How does a nanobody grip a surface that mixes hydrophobic side chains, the polar backbone of a strand and charged loops? This site on a methyltransferase poses that problem, since any polar group that gives up water needs something in return. All structures and changes in binding here come from computation, not measurement.

The target sequence is: MIARQISFLEEDIRGSKRTQGGRTSSNLVVSAYVGTNDEVFPKILELHVPERALVADVTYGKGVFWKRVPKGKYNLIASDIASGVDCRNLPYRSESIDCVVLDPPYMEGFYRKSASQKAGSGTYSSFRDHYSNGSEKSQGPKWQAAVLHFYIQAGKEAHRVLKDNGVLIVKCQDAVSANRQHLTHIQIVFEYQKMGFYAKDLFVLVRRNRPAVSRIKKQVHARKNHSYFLVFVRVPANKTLQSMRS

The starting nanobody is: QVQLQESGGGLVQPGSSLRLSCAASGFTFKDGFMHWVRQAPGKGPEWVSIIINNGIPLNYATSVKGRFSISRDNPSKTLYLQMNSLRPEDSAVYYCARSTGWDFTSSDPEEQFDYRGQGTQVTVSS

A model of the two together, with the target as the first chain:
Amino acid sequence: MIARQISFLEEDIRGSKRTQGGRTSSNLVVSAYVGTNDEVFPKILELHVPERALVADVTYGKGVFWKRVPKGKYNLIASDIASGVDCRNLPYRSESIDCVVLDPPYMEGFYRKSASQKAGSGTYSSFRDHYSNGSEKSQGPKWQAAVLHFYIQAGKEAHRVLKDNGVLIVKCQDAVSANRQHLTHIQIVFEYQKMGFYAKDLFVLVRRNRPAVSRIKKQVHARKNHSYFLVFVRVPANKTLQSMRS
Amino acid sequence: QVQLQESGGGLVQPGSSLRLSCAASGFTFKDGFMHWVRQAPGKGPEWVSIIINNGIPLNYATSVKGRFSISRDNPSKTLYLQMNSLRPEDSAVYYCARSTGWDFTSSDPEEQFDYRGQGTQVTVSS
């Protein structure tokens, strides 16, 4: 079943099985991919962001999204909390940026032994150290609520700095925490629409590698093997969400 | 051919003000991020400030914050640095530079410039 679903997606992307009577649609950007962030992100930019646009990646990190994007194709401002720029309080004027890219931590996670020994420092400890003051951790929201709260705060700042019709690209993943499902991508869409964003597009990225599993007595939730890119457009002050097209 | 020509330097007393200019030609000025960089004798380059293509100052070095103000006039293709409350440690050759973008996470800011001017000397002494 899983191999069948992945095969369908790959065939749709390739388009090789379609009967074509005229123009071929093999160049279409589709909404679901098996692969990595750096394979999909350039396609999202090409579809939604004009060349030479002023793009602020406010969670740049090691720049993995940008690996396959030609240098100079966009006017990139790259920052993250480690370099002194907090995406919840950006140093840009209101309505000055064409595109914002936002990829904060996805979930409240437990420290994993293998993850703590490797470069994968996206654990709760890493999230806490970078996006909250360690002295304020007892004052913040609970773990999963803290993730959503972070997206809300960062979304408000993205809305402030974006021009009308400016693009926000959000990377996120849903999570199961303490045996409870959190549909984070849905929650983000609802909250961002309240802020004045139009949800223009959604991309699903399926990982090639299976999630690691130890012995589980009984599985009660599907293991997460996918993430989302959400594309939002700032609704102009003279329009409503319901009036947005394309 | 890109050309960046600085002017407005000179010898001034501590506490004085100076305004530097940078005239640009050979590229679409409004598309570039513009910078001021200074270099004192026997020292490496020190980044001073950046202004993005739409005229918004993005940041200043902590050593000049509150005293220096970067601005640009895109129609006249000119970059400015207003330097107030000058100190002896501000003595340097000041040059303007251009970049296509800016990466705050980089450990080597100098590698991000694609063009740099010849510079103008600022000397602050009693």

Both chains are numbered sequentially, with no antibody scheme. Target residues are labelled as such, and all others belong to the binder.

What does F33S/D103I do to affinity? F33 in CDR1 rests on target strand residues L54, N75 and I77, and D103 in CDR3 on target A78. Predicted affinity falls sharply, and the mutant has no reliable pose. Losing the aromatic ring may be responsible, but the two mutations cannot be separated.

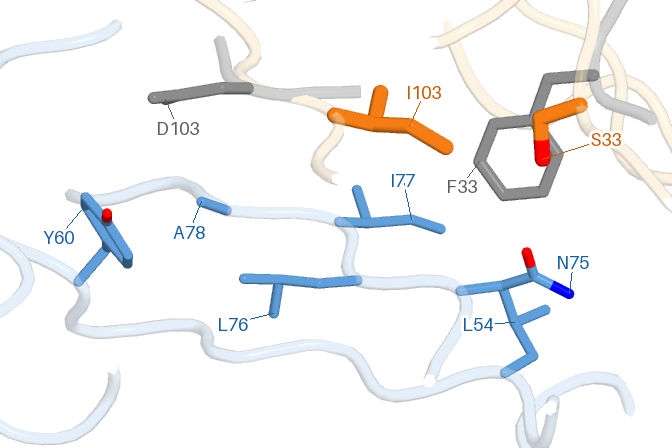
F33S/D103I near target L54, N75, I77 and A78, with old side chains gray, new ones orange and target residues blue. Only one of the repeated predictions is pictured each time, with dashes for its possible hydrogen bonds; a bond that most other predictions lack is treated as absent in the text.

Does N54R help or harm binding? N54 in CDR2 hydrogen-bonds to the backbone of target S96. The mutation is predicted to harm it. Arginine forms a salt bridge with target D98 but lies near target K163, and that repulsion, with the lost hydrogen bond, probably outweighs the gain.

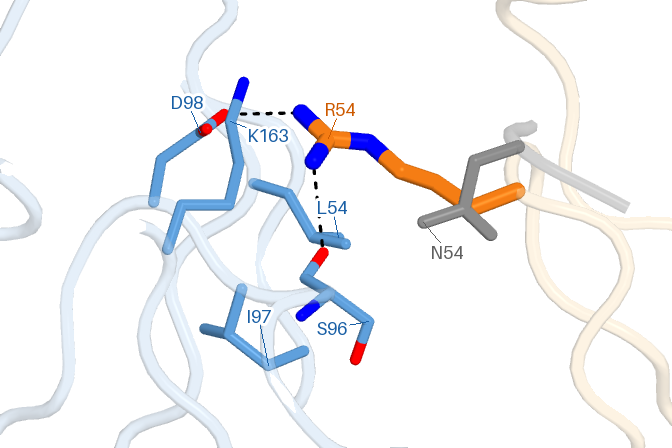
N54R beside target S96, D98 and K163.

True or false: T105N, at a CDR3 position touching target Y60, S79 and S83, boosts affinity? False; predicted affinity stays about level, and the starting design is retained. Asparagine hydrogen-bonds to target D80 and S83, perhaps only repaying the cost of shedding water.

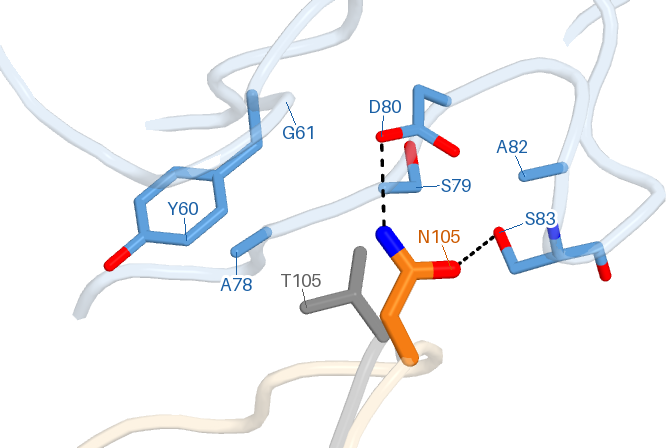
T105N with target Y60, S79, D80 and S83.

What happens to binding with W102Y/T105G? In CDR3, W102 pairs its backbone with those of target L76 and A78, while T105 touches target Y60, S79 and S83. Predicted binding improves greatly, making this the best design so far. Y102 keeps the pairing and G105 only grazes target S83. Elsewhere, D31 and T100 gain backbone hydrogen bonds to target N75, and F104 reaches target V85. The smaller residues may let the loop settle better, though neither can be credited alone.

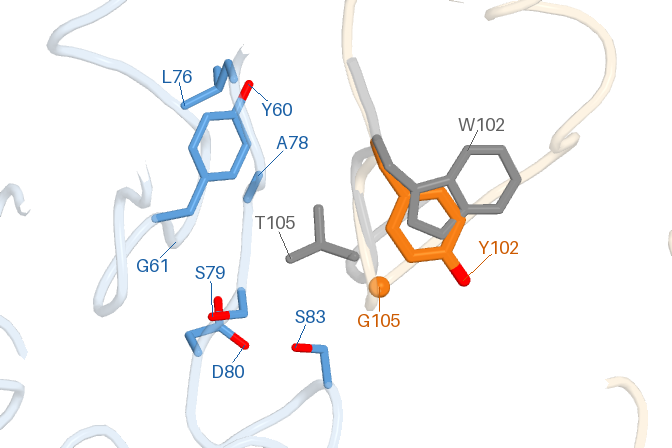
W102Y/T105G near target L76, A78 and S83.

What does I56D do to affinity, given that I56 in CDR2 lies against target R93? It raises predicted affinity and is carried forward. Aspartate keeps the contact and adds a salt bridge, so a negative charge probably suits this loop arginine better than a hydrocarbon does.

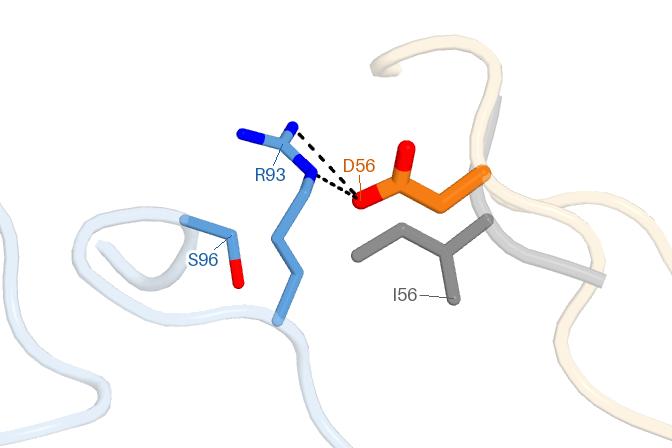
I56D beside target R93 and S96.

Does L58Y/F104M help or harm? L58 in CDR2 contacts target I77 and Y92. F104 in CDR3 covers target I77, S79 and V85 and pairs its backbone with target A78. The mutations badly harm predicted binding, leaving no dependable pose. An added hydroxyl or a lost ring could each disturb the packing around target I77.

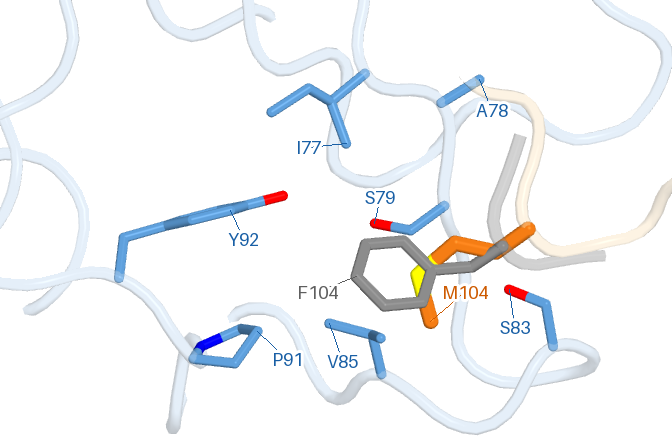
F104M near target I77, S79 and V85.

True or false: D103G/F104P boosts affinity, where D103 touches target A78 and the F104 backbone hydrogen-bonds to it? False; computed affinity drops steeply, and no convincing complex emerges. Proline lacks a backbone NH and glycine adds flexibility, so together they may undo the strand pairing.

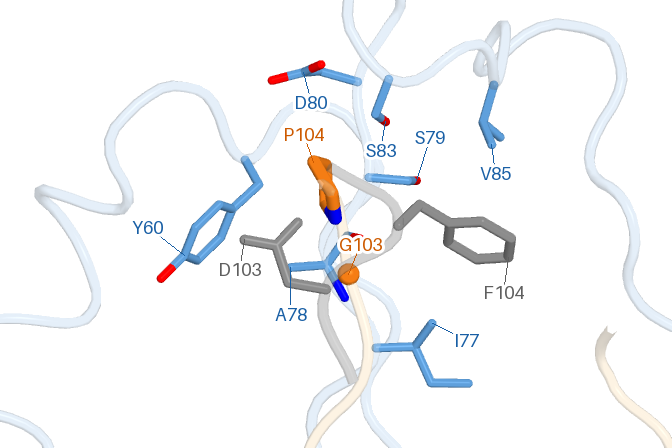
D103G/F104P overlaid on the earlier pose, near target I77, A78 and S79.

What happens when the binder carries G101F, at a CDR3 glycine that only brushes target L76? Binding is predicted to improve, and the mutant becomes the best design so far. The ring packs against target Y60, L76 and A78, probably burying enough hydrophobic surface to offset a lost backbone hydrogen bond between T100 and target N75.

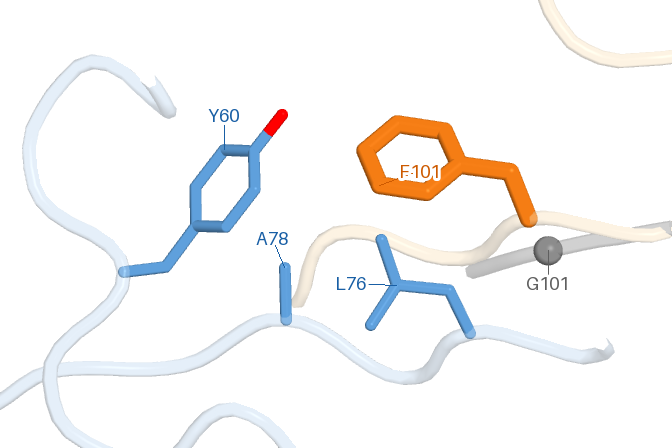
G101F with target Y60, L76 and A78.

How does F33V/N53H affect affinity? F33 now spans target L54, N75, L76 and I77, while N53 in CDR2 skims target R52, L54 and N75. Predicted affinity is much reduced. H53 meets target L54, but V33 keeps only target N75, and packing is lost between D31 and target R52 and between I52 and target I77. Valine may leave a gap, although histidine could share the blame.

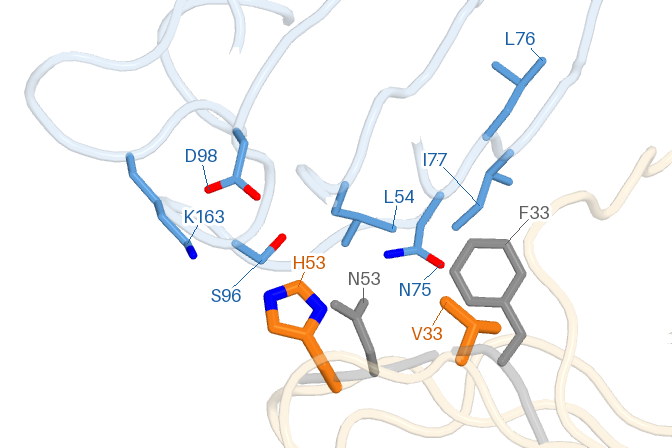
F33V/N53H near target L54, N75, L76 and I77.

Is S99R/Y102I a help or a harm? S99 in CDR3 makes slight contact with target N75, and Y102 pairs with the backbone of target L76 and A78. The predicted harm is large, with no trustworthy pose to explain it. Arginine might crowd the interface, or isoleucine might reshape the paired loop.

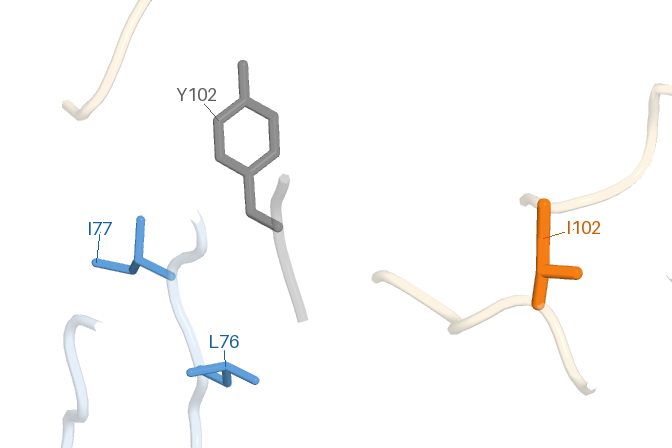
Y102I overlaid on the earlier pose, beside target L76 and I77.

True or false: G32S, at a CDR1 position that scarcely meets target N75, boosts affinity? False; modelled affinity is about the same, and the mutation is not kept. Serine makes the same marginal contact, suggesting it has little to gain here.

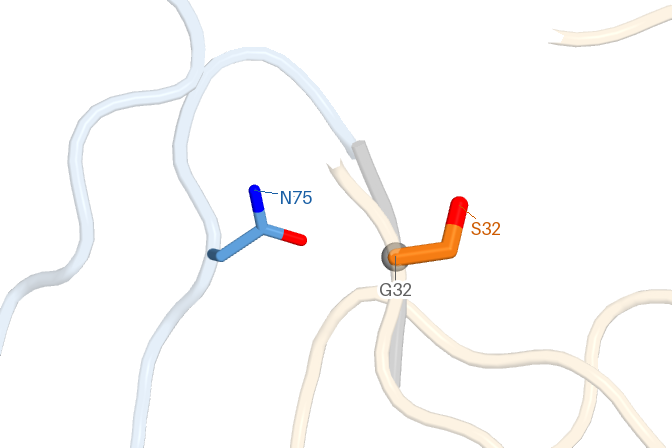
G32S beside target N75.

What happens to binding with F33Y/F104Q? Both phenylalanines touch target I77, with F33 also on target L54, N75 and L76, and F104 on target S79 and V85. Predicted binding deteriorates severely, and the binder cannot be placed reliably. Both mutations bring polar groups to largely hydrophobic contacts, so either could contribute.

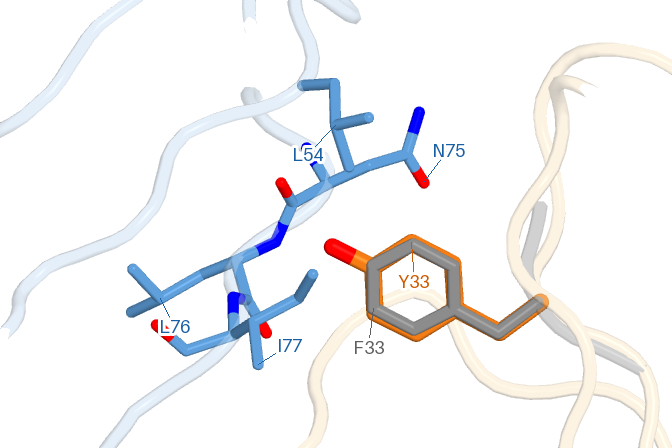
F33Y overlaid on the earlier pose, near target L54, N75, L76 and I77.

What does F104R do to affinity, replacing the ring that covers target I77, S79 and V85? It reduces predicted affinity. Arginine retains those contacts and the backbone bond to target A78, but a flexible, charged chain is probably a poorer match for this mostly nonpolar patch.

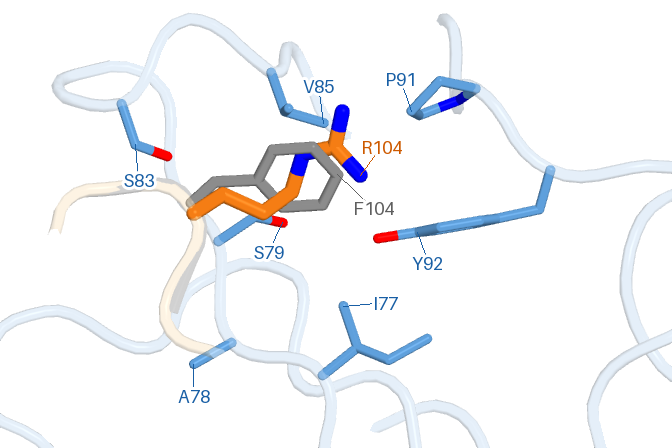
F104R with target I77, A78, S79 and V85.

Does T100Y help or harm? T100 in CDR3 touches target G72 and shares a backbone hydrogen bond with target L76. Neither, by prediction, so threonine stays. Tyrosine preserves both interactions and also reaches target R52, a contact that seems to add little.

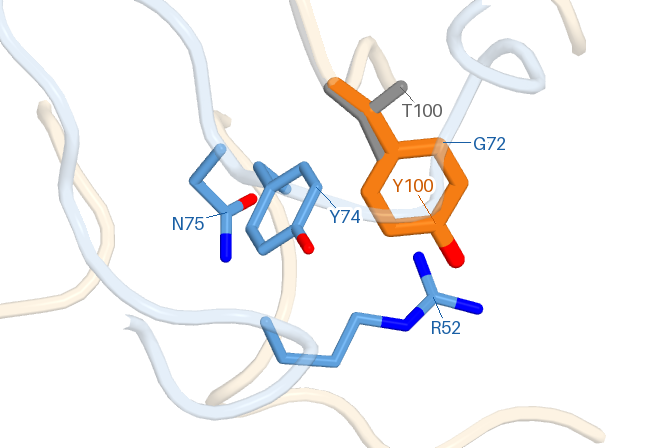
T100Y near target R52 and G72.

True or false: F33Y alone boosts affinity, adding a hydroxyl to the ring on target L54, N75, L76 and I77? False; predicted affinity plunges. Tyrosine keeps that packing and even hydrogen-bonds to the backbone of target N75 and L76, so the contacts do not explain the loss. Burying the hydroxyl may cost more than those bonds return.

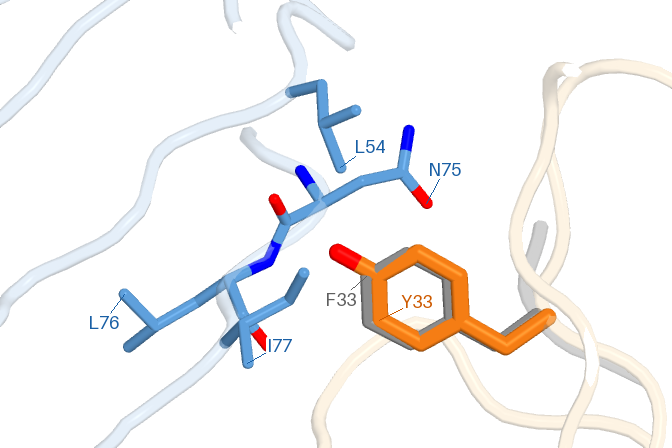
F33Y with target L54, N75, L76 and I77.

What becomes of binding with D56I/F104V? D56 forms the salt bridge to target R93, and F104 lies across target I77, S79 and V85. Binding is expected to weaken greatly. I56 touches the arginine without pairing charges, while V104 keeps target S79 and the backbone bond but loses target I77 and V85. Both losses probably matter.

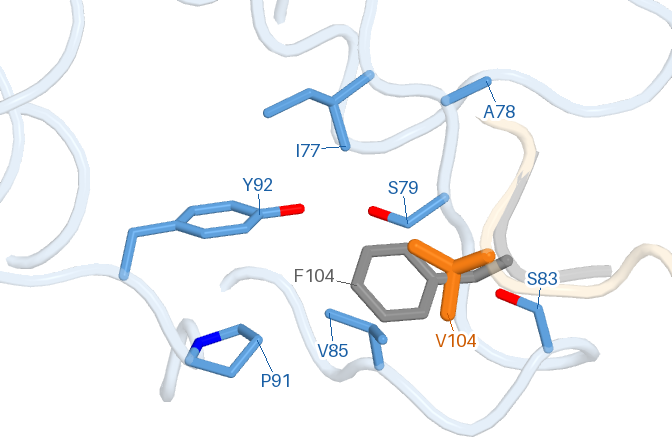
F104V near target I77, S79 and V85.

What does F33L/F101S do to affinity? F33 covers target L54, N75, L76 and I77, and F101 covers target Y60, L76 and A78. Computed affinity is far lower. L33 touches only target N75, S101 only target L76, and I52 loses target I77. The smaller side chains apparently cannot fill the space the rings occupied, though their separate shares are unknown.

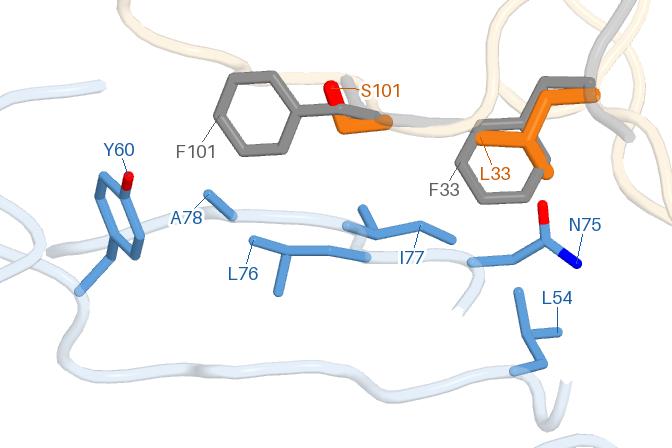
F33L/F101S near target Y60, N75, L76 and I77.

The best design overall carries I56D/G101F/W102Y/T105G and is predicted to bind far better than the start, with a confidently modelled interface.

Its sequence is: QVQLQESGGGLVQPGSSLRLSCAASGFTFKDGFMHWVRQAPGKGPEWVSIIINNGDPLNYATSVKGRFSISRDNPSKTLYLQMNSLRPEDSAVYYCARSTFYDFGSSDPEEQFDYRGQGTQVTVSS

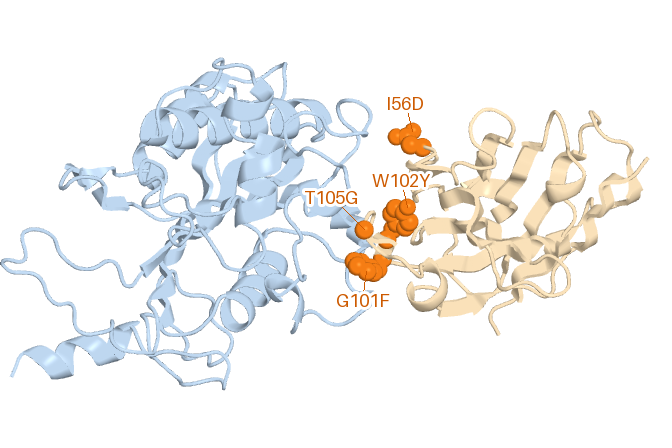
The final complex, with the target pale blue, the binder pale orange and side chains that differ from the start as orange spheres.

The predictions favor a binder whose CDR3 backbone, at positions 100, 102 and 104, pairs with target L76 and A78, surrounded by hydrophobic packing. Phenylalanine is the preferred residue among those tried at 33, over target L54 and N75 to I77; at 101, against target Y60, L76 and A78; and at 104, over target I77, S79 and V85. I52 and L58 add aliphatic contacts to target I77, while acidic D31 and D56 meet target R52 and R93. Tyrosine at 102 and glycine at 105 are favored as a pair.

They disfavor a hydroxyl on the ring at 33, arginine at 54 or 104, and combinations that shrink the phenylalanines or put proline into the paired backbone. Extra contacts alone, whether from tyrosine at 100 or asparagine at 105, bring no clear predicted gain.